# Designing a minibinder for Stage V sporulation protein S

Our target is Stage V sporulation protein S, from Bacillota.

Target sequence: MEVLKVSAKSTPNSVAGALAGVIRERGAAEIQAIGAGALNQSIKAIAIARGLSPQVELTSFVSQPLQIFKLRVKNEQR

Starting binder: DNEPELTLEEAKAKLRKMREAIKNDPEFNELFESKEEADKVADESMDTLEEMAKDPKFRKSPLDTVEDFMKEIKKQYKELLAKKQ

Predicted starting complex, target first:
């Protein structure tokens, strides 16, 4: 599974483009974000990607110690 | 309710309700070091998503994304509670 690392400095539009591309090629992607700001940018990016490709869905969220967040996003046919 | 075309006003109203629900959600708040940090994330995310919804192309995707996120947070929280028992 392709992993996209997102930071608080990441541009949501750029992340969304990369996310949509990976999902188109591989069917799924994982976002790894550290900290509240990175999570913020990740949610914005998913919303943009979903607007670009309506089958895109957030399908898993895992929080780990030290604000490590892992979000899986998939191309869902339903 | 009907499944009509979503208006900007309807989308904004739903996003505002979601913002308040998130701020009052202990499962969301526990992701962060403080309530202040959690509120900042909620406010900044939702401000951007409300702006995004002004474009008809991106009107529904903010709602769908927040719904998915809250669903997955609740799922994770249930798993954490089960582990504590």
């Amino acid at each position: 599974m392709e992993v996209l690392k997102v930071s608080a400095k990441s541009t949501p539009n750029s992340v969304a483009g990369a996310l949509a591309g990976v999902i188109r090629e591989r069917g799924a992607a994982e976002i790894q974000a550290i900290g509240a700001g990175a999570l913020n940018q990740s949610i914005k990016a998913i919303a943009i990607a979903r607007g670009l490709s309506p089958q895109v869905e957030l399908t898993s969220f895992v929080s780990q110690p030290l604000q490590i967040f892992k979000l899986r996003v998939k191309n869902e046919q339903r | 309710d009907n499944e009509p075309e979503l208006t900007l006003e309807e989308a904004k109203a739903k996003l505002r309700k979601m913002r308040e629900a998130i701020k009052n959600d202990p499962e969301f708040n526990e992701l962060f070091e403080s309530k202040e940090e959690a509120d900042k994330v909620a406010d900044e995310s939702m401000d951007t998503l409300e702006e995004m919804a002004k474009d008809p192309k991106f009107r529904k995707s903010p709602l769908d994304t927040v719904e998915d996120f809250m669903k997955e947070i609740k799922k994770q929280y249930k798993e954490l509670l089960a582990k504590k028992q």

Every structure and outcome here is computed rather than measured, with each mutation judged by how a modelled interface responds.

## Step 1

We change the binder's S to G at position 61, and this is predicted to impair binding severely. The serine, in helix 4, hydrogen-bonds to the backbone of target A47 and rests against target R50. Glycine has no hydroxyl to offer and only grazes R50. The binder's F58 and D68 also lose hold of target L52 and L58, respectively, so this small side chain probably helps seat its neighbours. We keep the serine.

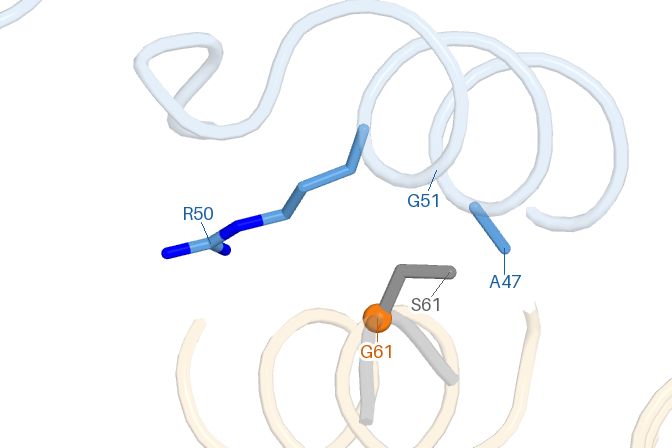
S to G at position 61 near target A47, R50 and G51, with the old side chain gray, the new one orange and target residues blue. In every panel, a dashed line is a polar contact in that particular model; a bond that most other predictions lack is treated as absent in the text.

## Step 2

Next comes E to K at position 72, which is predicted to impair binding greatly. The glutamate, also in helix 4, lies along the target strand at T59, S60 and F61. With lysine, the binder has no dependable placement, so we cannot read new contacts. The reversed charge may be responsible, although the glutamate has no salt bridge to lose. Our starting sequence remains the working design.

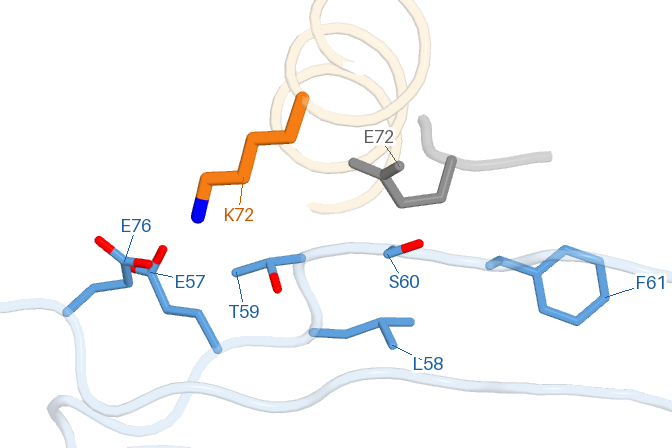
E to K at position 72, overlaid on the earlier pose beside target residues E57 through F61.

## Step 3

Now we combine E to Y at position 37, V to H at 41, K to Q at 57 and F to V at 69. Predicted binding is badly impaired, and the pose becomes uncertain. In the working design, E37 and V41 touch target A36, and E37 hydrogen-bonds to target Q67. The binder's F69 sits against a hydrophobic patch of target L39, I43, L58 and F61. Valine plausibly cannot span that patch, but any of these mutations could contribute, and we keep none.

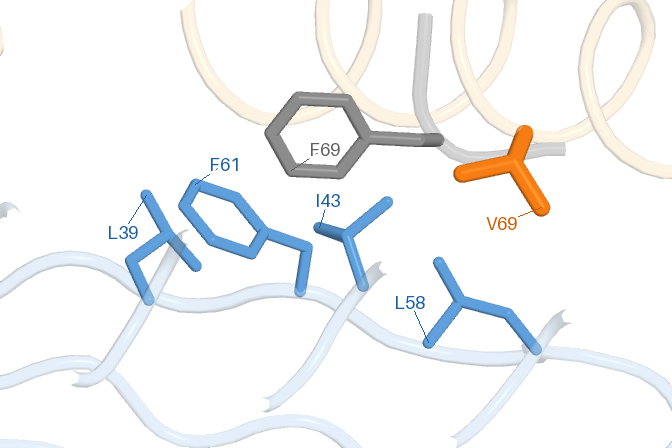
F to V at binder position 69, overlaid on the earlier pose with target L39, I43, L58 and F61.

## Step 4

What about E to Y at position 72? The prediction is a large impairment of binding. Tyrosine leans on target L58, giving up the glutamate's contacts with T59, S60 and F61. Farther along the helix, the binder's D64 loses its salt bridge to target R50. The bulky ring seems to shift how helix 4 sits, so glutamate stays.

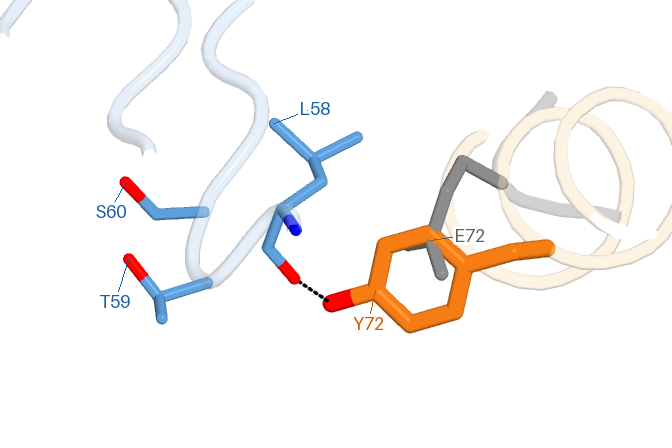
E to Y at position 72 near target L58, T59 and S60, with the old binder overlaid on the new pose.

## Step 5

Here we make E to D at position 44, K to F at 57, P to V at 62 and D to S at 64. Together they are predicted to impair binding sharply, leaving no trustworthy pose. The binder's K57 and P62 only brush the target, whereas E44 hydrogen-bonds to target N40 and D64 pairs with target R50. Serine cannot replace that charge pair, which is one possible cause. We discard the set.

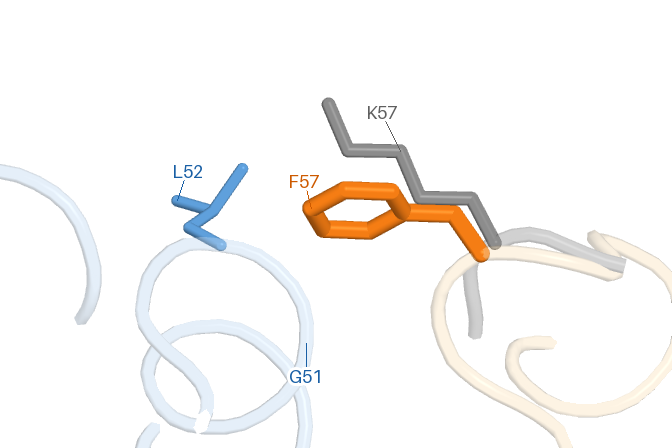
K to F at position 57, overlaid on the earlier pose near target G51 and L52.

## Step 6

We try E to Q at position 33, M to L at 52, F to N at 58 and D to W at 68. Binding is predicted to be heavily impaired. There are gains: Q33 settles against target Q67, and W68 reaches target F61. But tryptophan forfeits the salt bridge to target R50, and the binder's L52 no longer reaches target A47. The loop phenylalanine that covered target I48, G51 and L52 becomes a small polar residue that just skims G51. The losses apparently outweigh the gains, and we move on without these mutations.

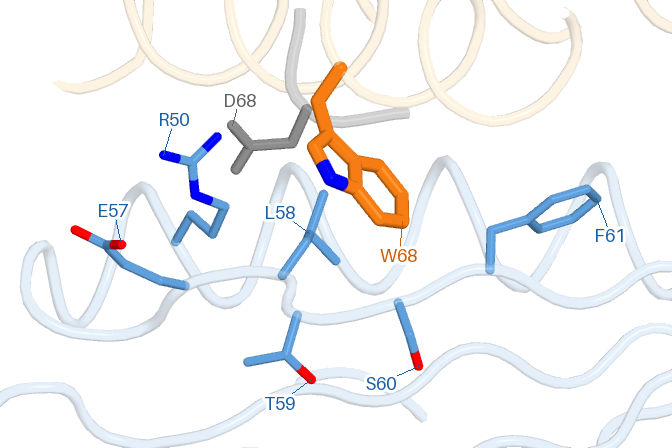
D to W at position 68, with target R50 and residues E57 through F61.

## Step 7

We change E to I at position 72. This is predicted to impair binding, though less than lysine or tyrosine does. Isoleucine keeps the contacts with target T59, S60 and F61 and adds L58. Look at its neighbours, though: binder D68 comes off target L58, binder F69 off L39, and binder Q76 off V62. A branched hydrophobic side chain may fit locally while disturbing the rest of the helix. We retain glutamate.

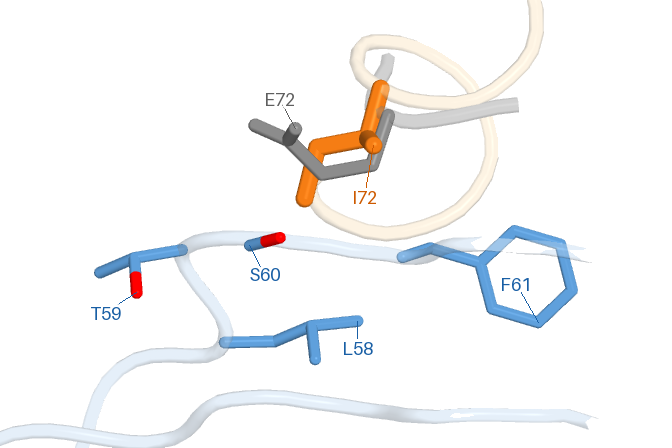
E to I at position 72, with target L58, T59, S60 and F61.

## Step 8

This step brings E to D at position 44, T to W at 48, P to M at 62 and T to Y at 65. The combination is predicted to impair binding drastically, and the binder's placement is unreliable. Both threonines sit against the target helix, T48 on K44 and T65 on I46 and A47. Large aromatic rings may simply not fit there, though we cannot separate their effects from the others. The working design is unchanged.

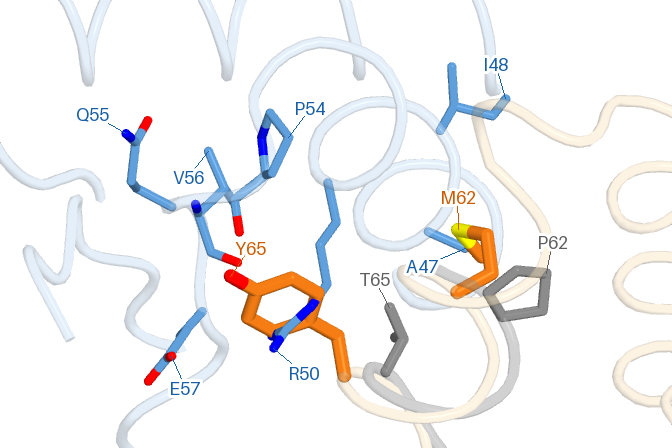
T to Y at position 65 and P to M at 62, overlaid on the earlier pose near target A47, I48, R50 and P54 through E57.

## Step 9

Consider L to D at position 31, D to L at 64, D to N at 68 and F to L at 69. We get a major predicted impairment of binding, with no settled pose. The binder's L31, in helix 2, normally lies against target F61 and F69, an unwelcoming place for a charge. Both aspartates that pair with target R50 are neutralized, and the binder's own F69 loses its ring. Any of these could be costly, and all are dropped.

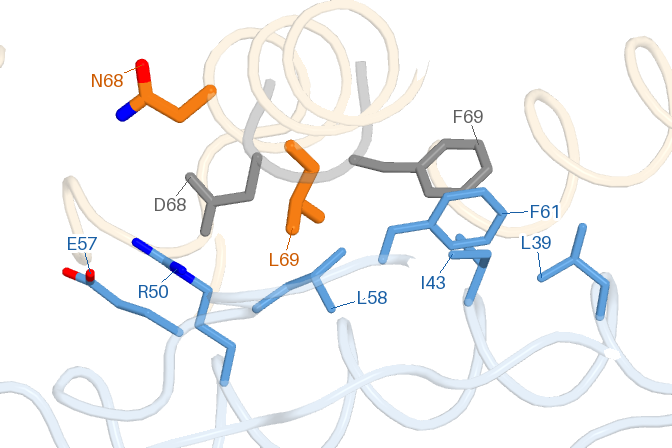
F to L at binder position 69 and D to N at 68, overlaid on the earlier pose with target L39, I43, R50, E57, L58 and F61.

## Step 10

Now we take Q to H at position 76, which is predicted to improve binding. Like glutamine, histidine lies against target F61, V62 and S63 and hydrogen-bonds to the S63 backbone. The bond to the S63 side chain disappears, as does the one between binder S45 and target N40, so the contacts alone don't explain the gain. Perhaps the flat, more rigid ring fits this strand better. The H76 variant becomes the working design.

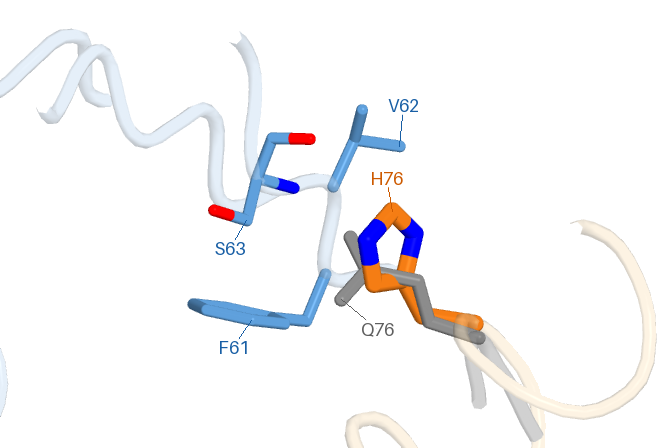
Q to H at position 76, with target F61, V62 and S63.

## Step 11

On that background we make L to V at position 31, F to Y at 32, F to I at 58 and S to T at 61. These are predicted to impair binding strongly, and no clear pose emerges. The swaps look conservative, yet each alters a contact residue. Tyrosine brings a hydroxyl to where F32 meets target A36 and L39, and the others add branching close to the backbone. Shape may matter as much as chemical class here. We keep the working design.

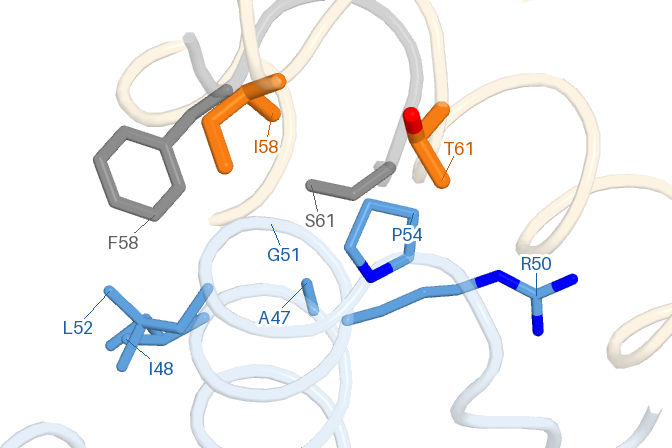
F to I at position 58 and S to T at 61, overlaid on the earlier pose near target A47, I48, R50, G51, L52 and P54.

## Step 12

Next are N to T at position 2, L to A at 31, K to R at 57 and K to R at 75. Binding is predicted to be impaired by a wide margin. Positions 2, 57 and 75 have little or no target contact before or after. Alanine, however, gives up the leucine's packing against target F61 and F69. The binder's F32 now reaches target F69, but the binder's F69 leaves target L39. The missing leucine is the likeliest cause, although it is not tested alone. We set this variant aside.

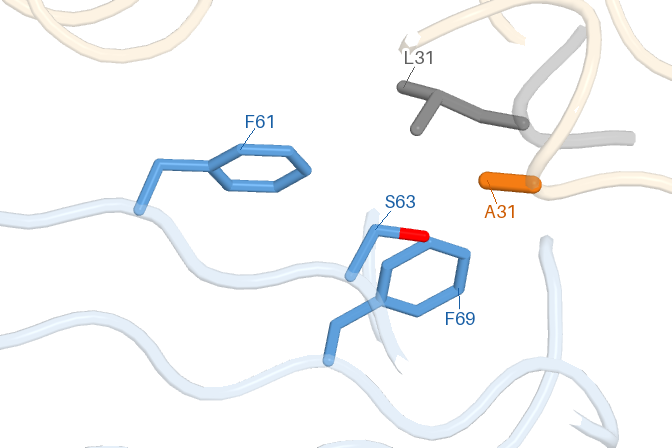
L to A at position 31, with target F61, S63 and F69.

## Step 13

We combine E to D at position 37, V to A at 41, D to Y at 64 and E to P at 72. The predicted result is greatly impaired binding, without a reliable pose. The first two mutations shorten side chains that touch target A36, and the third removes a charge paired with target R50. Proline lacks the backbone hydrogen a helix needs, so it may also distort helix 4. None is carried forward.

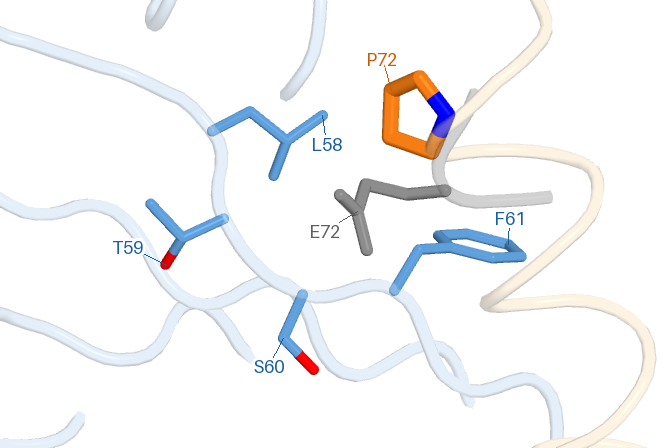
E to P at position 72, overlaid on the earlier pose with target L58, T59, S60 and F61.

## Step 14

Here the mutations are F to P at position 32, F to L at 58, I to L at 73 and K to P at 75. They are predicted to impair binding severely, and the placement is doubtful. We lose the loop rings that cover target L39 and I48, reshape a contact with target F61, and put a proline into helix 4. Both packing and fold could suffer, so the working design stands.

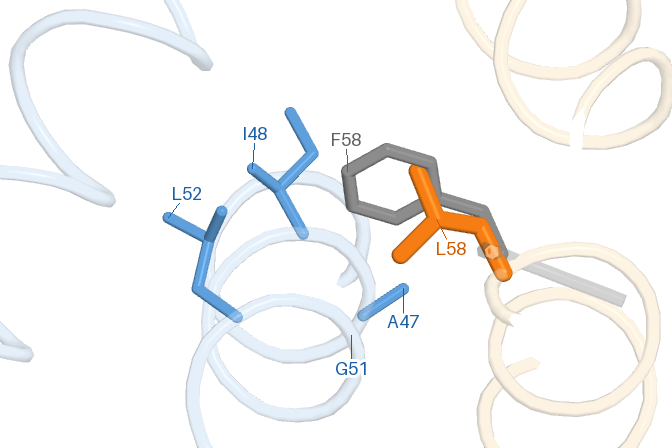
F to L at position 58, with target A47, I48, G51 and L52.

## Step 15

We try S to N at position 45, T to W at 48, D to Y at 68 and E to W at 72. Predicted binding is substantially impaired, with no convincing pose. Aromatic side chains now replace residues that fit against target K44 and the strand from L58 to F61, and D68's salt bridge to target R50 cannot form. Crowding and lost charge are both plausible explanations. We leave these mutations behind.

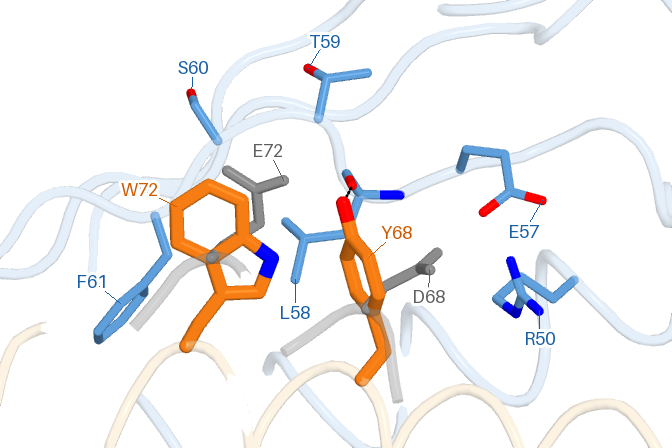
E to W at position 72 and D to Y at 68, with target R50 and residues E57 through F61.

## Step 16

Now we make L to K at position 8, S to L at 45, T to D at 48 and D to E at 64. This set is predicted to improve binding. In helix 3, the serine that only grazed target N40 and K44 becomes a leucine nestled against target I43. D48 keeps the threonine's contact with target K44 and adds a salt bridge. E64 preserves the pairing with target R50, while position 8 stays clear of the target.

Nearby, binder L49 meets target K44, and binder V41 gains a backbone hydrogen bond with target N40. Binder E37 and V41 leave target A36, and E44 loses its bond to N40. The new hydrophobic contact and charge pair probably help, but no mutation is isolated. We keep all four.

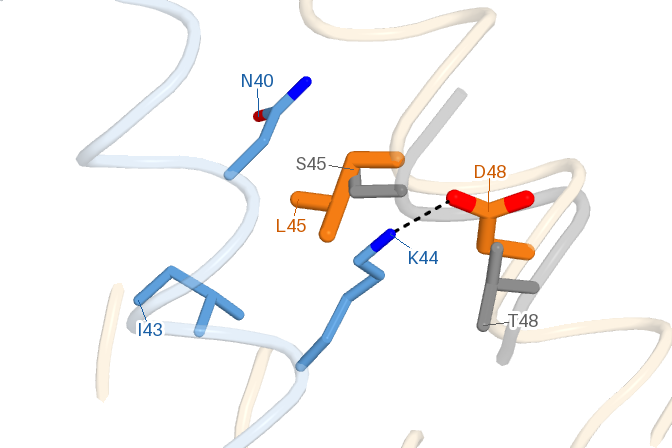
S to L at position 45 and T to D at 48, with target N40, I43 and K44.

## What this target wants

The best design carries K8, L45, D48, E64 and H76. It is predicted to bind far better than the starting sequence, with a confidently modelled interface.

Final binder: DNEPELTKEEAKAKLRKMREAIKNDPEFNELFESKEEADKVADELMDDLEEMAKDPKFRKSPLETVEDFMKEIKKHYKELLAKKQ

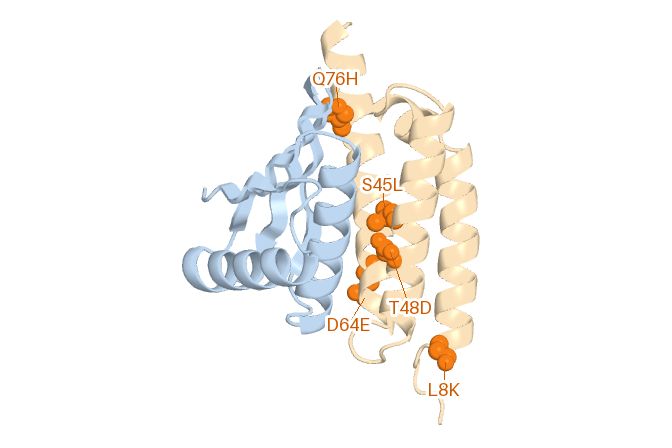
The whole final complex, with the target pale blue, the binder pale orange and side chains that differ from the start as orange spheres.

The predictions favor full-sized hydrophobic side chains over the target's nonpolar surface. Binder F69, L31, F32, L45 and I73 together cover the patch around target L39, I43 and F61, while binder M52 and F58 cover the region around target I48. Acidic residues suit the target's positive charges, with binder D48 facing K44, and E64 and D68 facing R50. Much of this rests on combined mutations, so individual contributions remain uncertain.

The clearest evidence comes from single mutations in helix 4. The predictions prefer serine to glycine at 61, histidine to glutamine at 76, and glutamate to lysine, tyrosine or isoleucine at 72. They disfavor combinations that shrink the hydrophobic anchors, neutralize the partners of target R50, put large rings at binder positions 48, 65 or 68, or introduce prolines into helix 4.